Nanobody substitutions against a Planctomycetota cold-shock protein

The target is a cold-shock protein from Planctomycetota, possibly one domain of a longer chain. Its site combines aromatic side chains with loops rich in basic residues.

Target sequence: MPKGTVKWFDYRKGFGFVVNEQGLDVFVHFSNIQCDGFRTLRPGQVVEYAELKSSKGLQGKEVQVVGPSSPKDNTTHKHQ

Starting nanobody: EVQLLESGGGEVQPGGSLRLSCAASGFTISDYLMSWYRQAPGKQREWVSVILLEGSTQYAESVKGRFTISRDNAKNTLYLQMSSLRAEDTAVYYCAKYRDPYGPYGTPKVDYWGQGTLVTVKP

Computed backbone of the complex, before any changes:
């Protein structure tokens, strides 16, 4: 399945965008997110999804977070 | 001051129905995300349902098709209509108000909890 990176997601309104491997915006509605809890995405998450072309643009279906699942992985951690 | 007061809990037979209410004061419920959570004996508190600002709703898979979240903005009250109740629905049910994060991209975080109302589904 295609992979993309979450650009932004407004959890209060339940939609946002993922950037696909071609650099194009893919619309994601919360109803298409695969999880058991409150369906949200966070910027920088990597997702797999089914990409559909519609008259309104690209849409993501069956969206599943595949990584990273941890909070931001900032490697600037320096002691000293 | 923010208050959330749940009511409507009680004992019910399997297959029965209850409507929970959460009377809110100190804020306008339509300005915030609002949720129901529950905690069964010996288990962690779990999310049940949320109503979004535009009125769209989401449900935990375990309650989808049986529970309906709604709100009455004139009464500043959140509801949970429960039907087809099962023994596993026995829990204390909590009303939850999310904080209003500036900007839409944060992680949702509960700001205030109600004190809860007990629902017991008898075998």
């Amino acid at each position: 399945m295609p992979k993309g990176t979450v650009k932004w997601f407004d959890y209060r309104k339940g939609f946002g965008f993922v950037v696909n491997e071609q650099g194009l915006d893919v619309f994601v509605h919360f109803s298409n997110i695969q999880c058991d809890g409150f369906r949200t995405l966070r910027p920088g998450q990597v997702v797999e999804y089914a990409e559909l072309k519609s008259s309104k643009g690209l849409q993501g279906k069956e969206v599943q977070v595949v990584g990273p699942s941890s909070p931001k992985d900032n490697t600037t951690h320096k002691h000293q | 001051e923010v208050q959330l007061l749940e009511s409507g809990g009680g004992e019910v037979q399997p297959g029965g129905s209850l409507r929970l209410s959460c009377a809110a004061s100190g804020f306008t419920i339509s300005d915030y995300l609002m949720s129901w959570y529950r905690q069964a004996p010996g288990k962690q508190r779990e999310w049940v349902s949320v109503i979004l600002l535009e009125g769209s709703t989401q449900y935990a898979e375990s309650v989808k098709g049986r529970f309906t979240i709604s709100r009455d903005n004139a009464k500043n009250t959140l509801y949970l209509q429960m039907s087809s109740l099962r023994a596993e629905d026995t829990a204390v049910y909590y009303c939850a108000k999310y904080r209003d994060p500036y900007g839409p991209y944060g992680t949702p975080k509960v700001d205030y909890w109600g004190q809860g109302t007990l629902v017991t589904v008898k075998p």

The site comprises target W8, F9, D10 and G14 in strands, F30 in a helix, and loop residues Y11 to K13, G37 to T40, R42 and P43. Numbering is sequential along each chain and follows no antibody scheme. All structures and binding outcomes here are computed, and none has been checked by experiment. Each mutant is made from and compared with the parent sequence, the best design so far.

With P104->G, Y105->R and P108->E in CDR3, the nanobody is predicted to bind more weakly. In the parent, P104 lies against target D10, Y105 against W8 and F9, and P108 against Y11 and F38. The mutant cannot be placed reliably, perhaps because charged side chains suit these aromatic surfaces poorly.

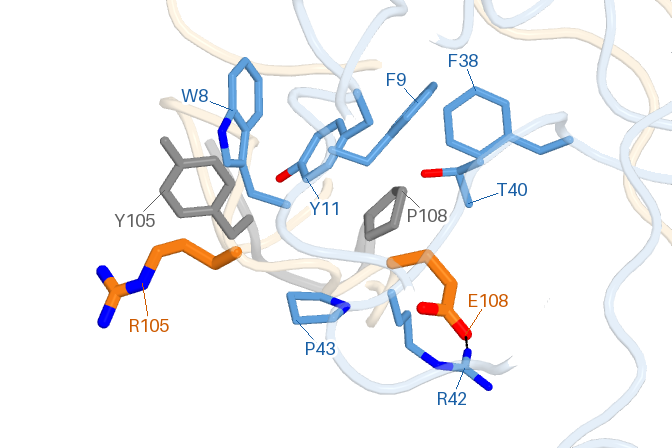
Y105->R and P108->E near target W8, F9, Y11 and F38, with old side chains gray, new ones orange and target residues blue. Each close-up shows one of several predicted models, with close polar atoms joined by dashes; the text follows the consensus of the predictions, so the two can differ.

Predicted affinity falls with S56->A and Y98->E. Binder S56 in CDR2 originally meets target F30, and Y98 in CDR3 meets F38. No dependable pose emerges, and trading a ring for a carboxylate beside a phenylalanine is a plausible cause.

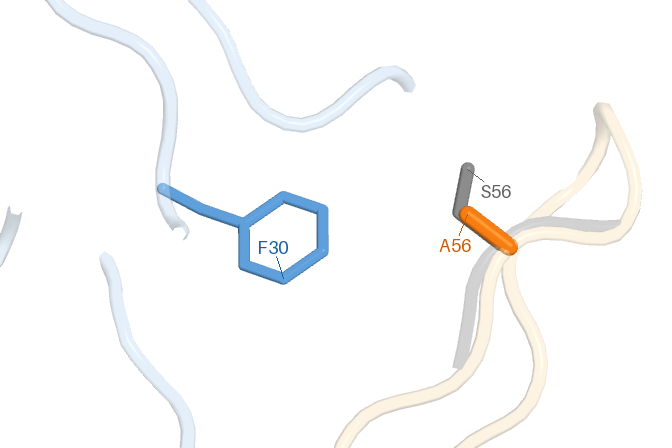
S56->A beside target F30, overlaid on the parent pose.

L52->G with G106->F lowers predicted affinity. The parent's L52 bridges target F30 and F38, while G106 only grazes Y11. The mutant's placement is uncertain, so lost hydrophobic contact and a crowded CDR3 both remain possible explanations.

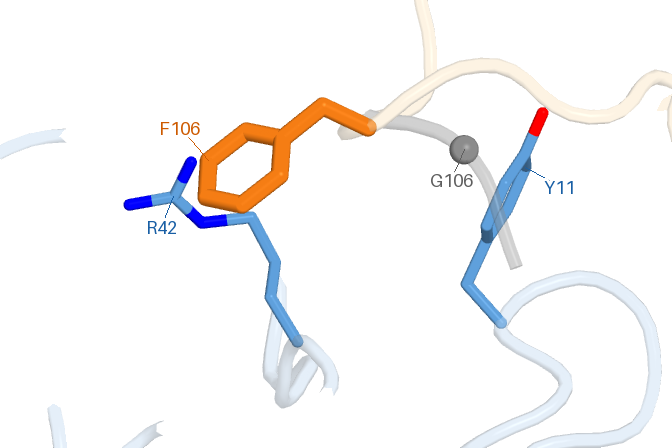
G106->F near target Y11 and R42, overlaid on the parent pose.

When S56->V, G106->F and P108->M are combined, the modelled interface deteriorates. Larger hydrophobic groups replace residues facing target F30, Y11 and F38, yet no convincing complex forms. The bulk may not fit, or CDR3 may miss the proline's rigidity.

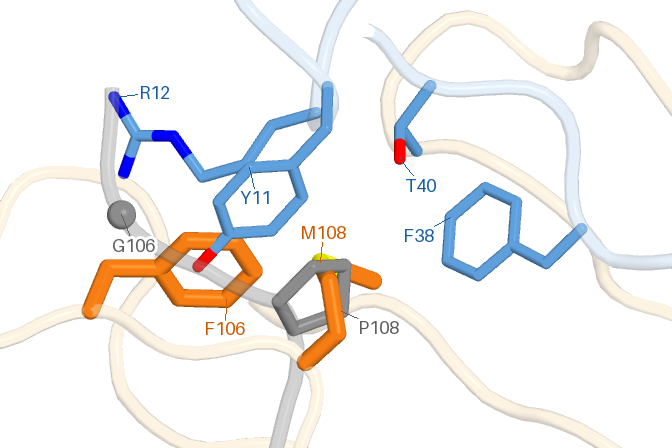
P108->M and G106->F near target Y11, R12, F38 and T40, overlaid on the parent pose.

The mutant carrying L33->A and P104->G is predicted to bind much more tightly. In CDR1, L33 touches target Y11, R12 and F38, whereas alanine only brushes Y11. Binder G104 gives up packing against target D10 but keeps the backbone hydrogen bond with Y11. Binder L52 now reaches target R12, and P108 reaches T40. Trimming may let the loops settle better, though neither substitution is tested alone. Both enter the parent sequence.

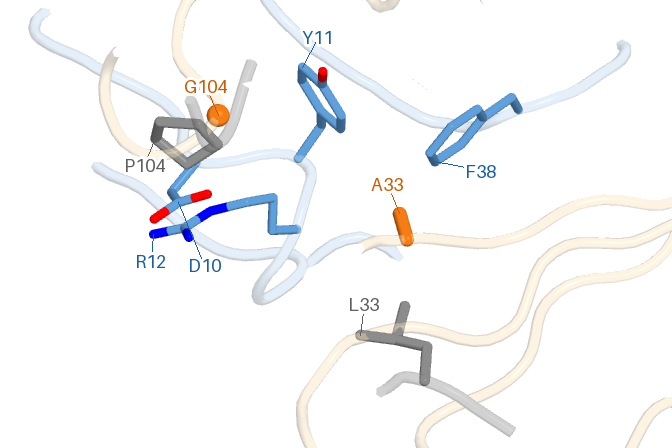
P104->G and L33->A with target D10, Y11, R12 and F38.

V50->M and Y105->F send predicted affinity sharply down. Binder V50 rests on target F38, and Y105 covers W8, F9 and D10. The mutant has no trustworthy pose. Methionine may be too long for its space, or the tyrosine hydroxyl may matter.

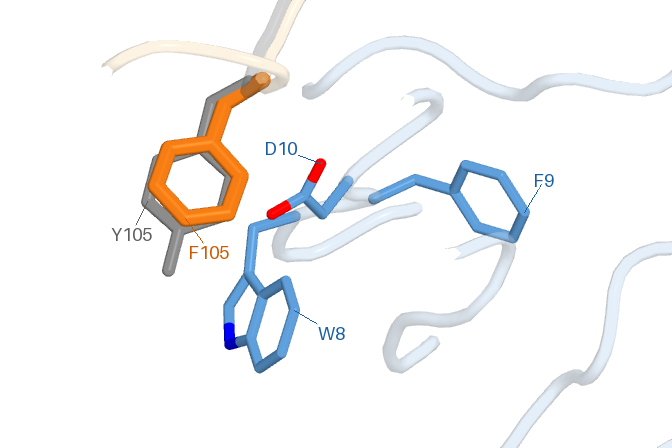
Y105->F beside target W8, F9 and D10.

For Y98->F, D100->W and G106->M, predicted affinity is far lower. The parent's D100 forms a salt bridge with target R12 and a hydrogen bond to Y11, while Y98 meets F38 and G106 skims the surface. Tryptophan cannot keep that charge pairing, but with the mutant's pose unresolved, the cause stays open.

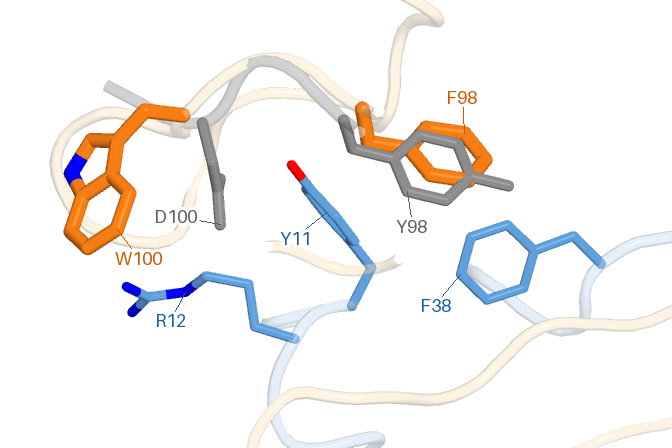
Y98->F and D100->W with target Y11, R12 and F38.

G103->S and G104->P leave predicted affinity about the same, and the parent sequence stays. Position 103 loses its faint contacts with target D10 and R12, and proline replaces the backbone bond to Y11 with light touches along F9 to R12. Tolerance of the restored proline hints that L33->A mattered more in the earlier gain, although S103 clouds the comparison.

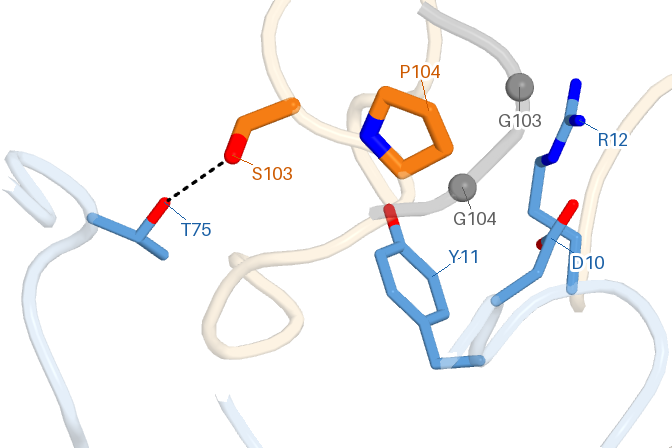
G104->P and G103->S near target D10, Y11 and R12.

With P101->G and Y102->D, predicted affinity rises. Neither CDR3 position holds a steady target contact before or after, so contacts do not explain the gain. A freer loop or added negative charge near a basic site might contribute. Both substitutions carry forward.

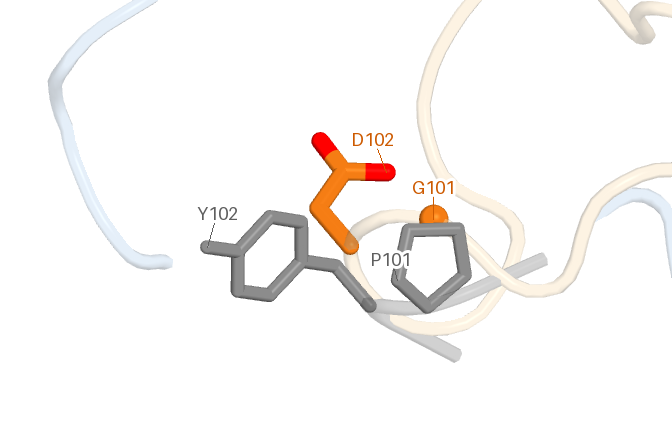
Y102->D and P101->G, with the parent overlaid on the mutant pose and no target residue close enough to draw.

Y32->N, L52->G and S56->Y come together, and the modelled interface improves. Where S56 touches only target F30, tyrosine also spans Y11 to G14 and hydrogen-bonds to the Y11 backbone. Binder G52 surrenders leucine's packing, possibly making room for the ring, while position 32 makes no lasting contact. Binder A33 gains packing against target R12, L53 against K13, and D102 bonds to Y11. Lost are the salt bridge from binder D100 to target R12 and a backbone bond from R99 to Y11. All three substitutions join the parent sequence.

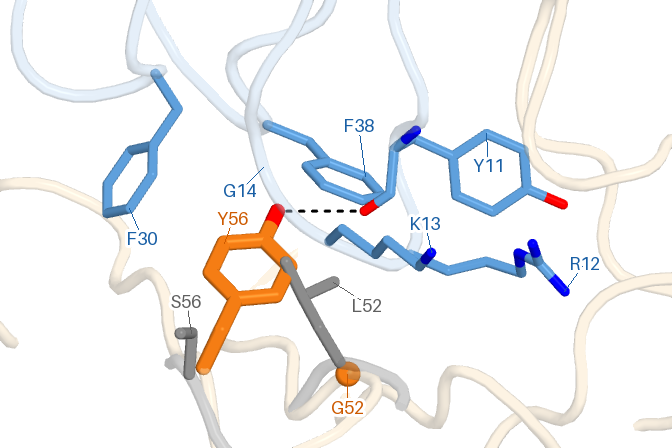
S56->Y and L52->G with target Y11 to G14, F30 and F38, the parent overlaid on the mutant pose.

The combination G52->N, D102->G and Y105->F is predicted to bind far more weakly. Binder N52 gains packing against target R12, but Y56 loses its bond to the Y11 backbone and its contacts with R12 and K13, suggesting competition for space. Binder G102 also lets go of target Y11. F105 retains the tyrosine's packing partners.

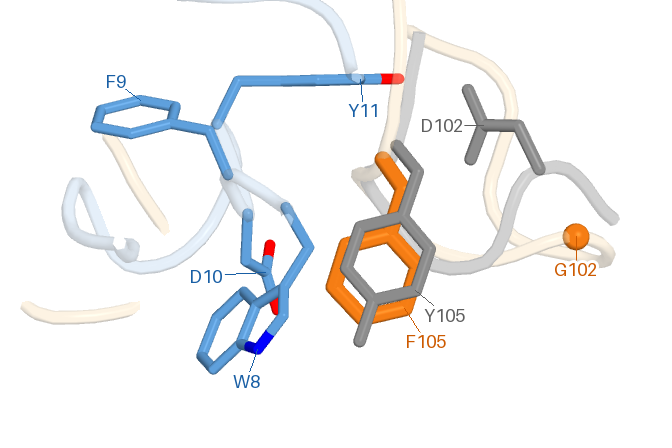
Y105->F and D102->G beside target W8, F9, D10 and Y11.

Predicted affinity falls steeply with Y56->S, Y98->R and G104->P. Serine cannot cover the broad patch under binder Y56, and arginine puts a charge where Y98 meets target Y11 and F38. No reliable pose results. The lost rings seem likelier causes than the proline, which an earlier mutant tolerates.

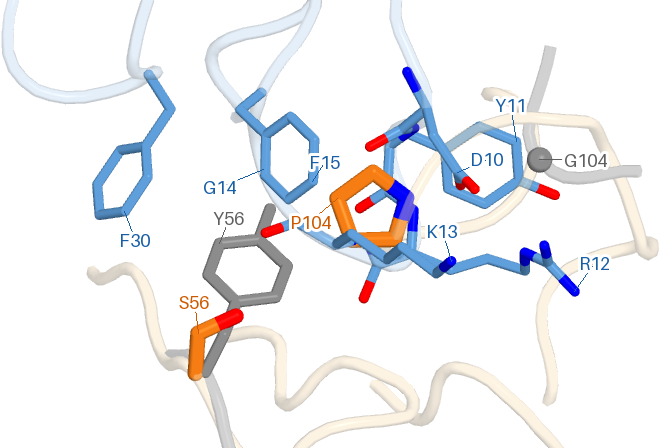
Y56->S and G104->P near target D10 to F15 and F30, overlaid on the parent pose.

After L53->G and Y56->T, the modelled interface deteriorates badly. In the parent, both side chains lie against target R12 and K13, and L53 shares a backbone hydrogen bond with R12. The mutant finds no clear placement, probably because CDR2 loses much of its contact surface.

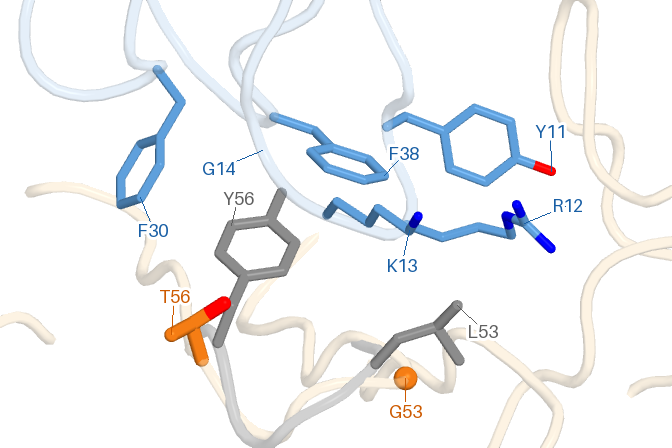
Y56->T and L53->G near target Y11 to G14, F30 and F38, overlaid on the parent pose.

V50->D, Q58->E and D111->H give much lower predicted affinity. Binder V50 and Q58 both contact target F38, with Q58 also touching F30 and R39 and bonding to the R39 backbone. Binder D111 has no steady partner. The new pose is uncertain, but burying two carboxylates beside an aromatic ring is likely to be costly.

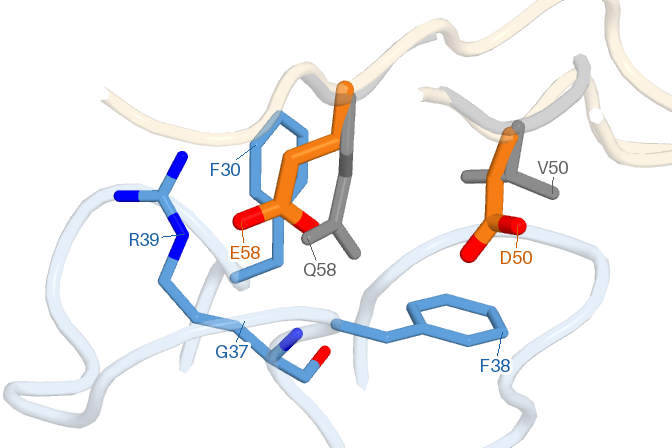
Q58->E and V50->D near target F30, G37, F38 and R39, overlaid on the parent pose.

With Y98->F and P108->Q, the nanobody is predicted to bind much more weakly. Both positions keep their packing, and glutamine adds hydrogen bonds to target T40 and the L41 backbone. However, binder D102 releases target Y11, and G103 loses its backbone bond to R12. New local bonds apparently fail to offset disruption elsewhere in CDR3.

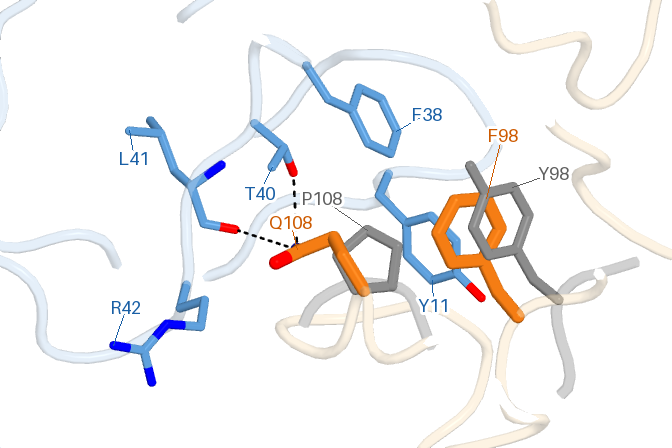
P108->Q and Y98->F with target Y11, F38, T40 and L41.

A33->W, Y59->E and K109->Y cause a large fall in predicted affinity. Of the original three, only A33 steadily touches the target, at R12. The complex cannot be modelled with confidence. Crowding by tryptophan would fit the earlier gain when position 33 shrinks, though the charge changes may also count.

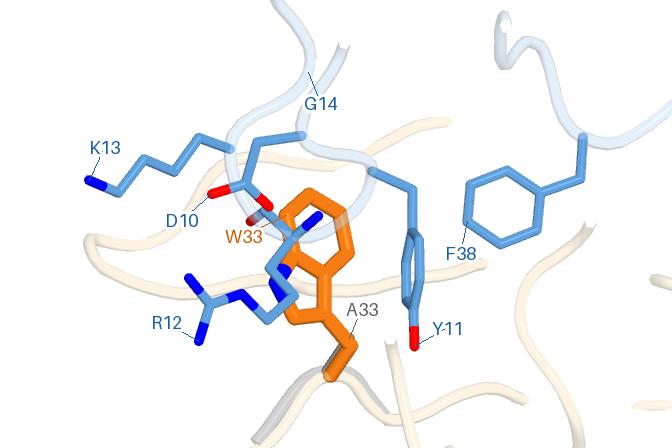
A33->W near target D10 to G14 and F38, overlaid on the parent pose.

Under Y98->V and P108->A, the modelled interface deteriorates greatly. Valine still meets target Y11 and F38, but alanine keeps only F38, and the pose shifts. Binder E54 gains a salt bridge with target K13, while Y56 and D102 lose their hydrogen bonds to target Y11. The smaller side chains may support that region less well.

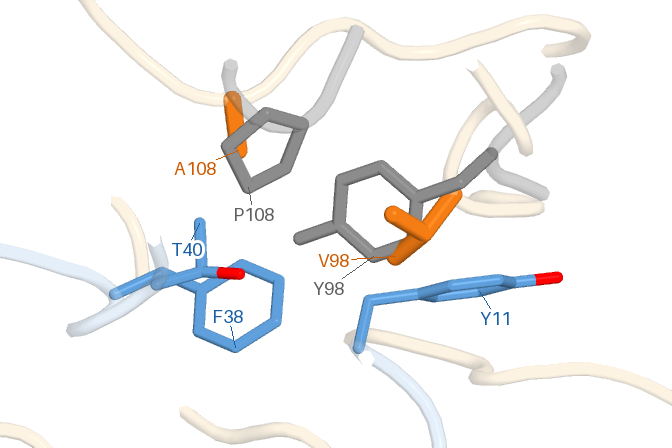
P108->A and Y98->V with target Y11, F38 and T40, the parent overlaid on the mutant pose.

For G52->A with D102->R, predicted affinity is much lower. Alanine settles against target R12 and binder T107 bonds to target R42, but R102 loses aspartate's hold on Y11. Target R12 also loses its packing with binder A33 and its bond with the G103 backbone. Crowding at 52 or positive charge near a basic loop could be responsible.

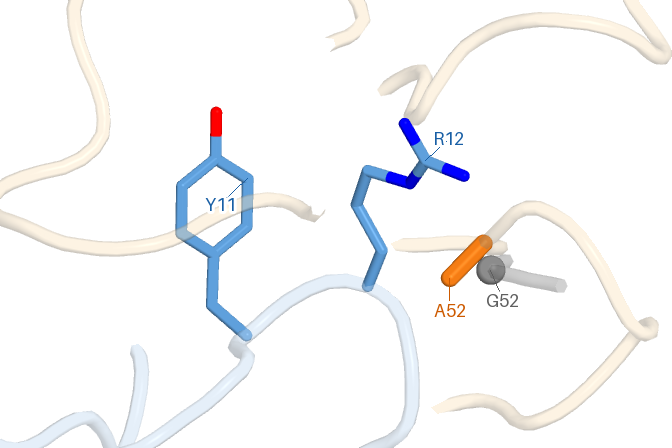
G52->A beside target Y11 and R12.

The best design overall carries Y32->N, L33->A, L52->G, S56->Y, P101->G, Y102->D and P104->G. Its interface is modelled with confidence, and it is predicted to bind far more tightly than the starting nanobody.

Final sequence: EVQLLESGGGEVQPGGSLRLSCAASGFTISDNAMSWYRQAPGKQREWVSVIGLEGYTQYAESVKGRFTISRDNAKNTLYLQMSSLRAEDTAVYYCAKYRDGDGGYGTPKVDYWGQGTLVTVKP

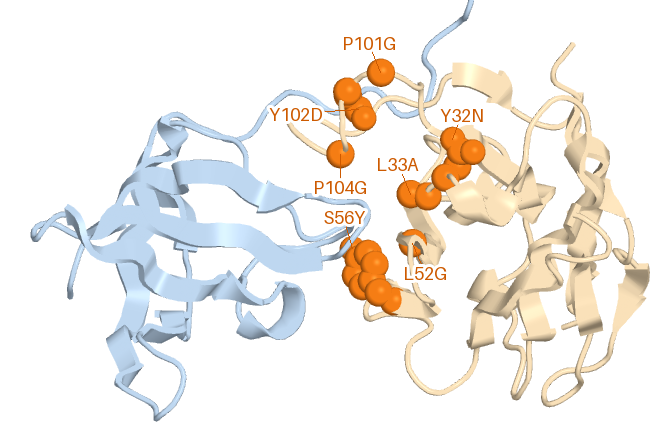
The final complex, with the target pale blue, the binder pale orange and side chains that differ from the start as orange spheres.

The predictions favor a binder that surrounds target Y11 and F38 and hydrogen-bonds along Y11 and R12. Binder W47, V50, Q58, Y98 and P108 give target F38 an uncharged, largely hydrophobic seat. A tyrosine at binder 56 links target F30 to the Y11 loop, L53 lies along R12 and K13, and Y105 covers W8 to D10. Small residues are favored at binder 33 and, alongside Y56, at 52. In CDR3, aspartate at 102 and the backbones of G103 and G104 supply hydrogen bonds, although an earlier parent tolerates replacing both glycines.

The predictions disfavor charges beside target F38, bulk at binder 33 or 106, a smaller residue in place of Y56, and replacement of Y98, Y105 or P108. Because every mutant combines substitutions, these preferences are inferences. Once Y56 and D102 are in place, mutants that gain peripheral bonds while losing those to target Y11 are consistently predicted to bind more weakly.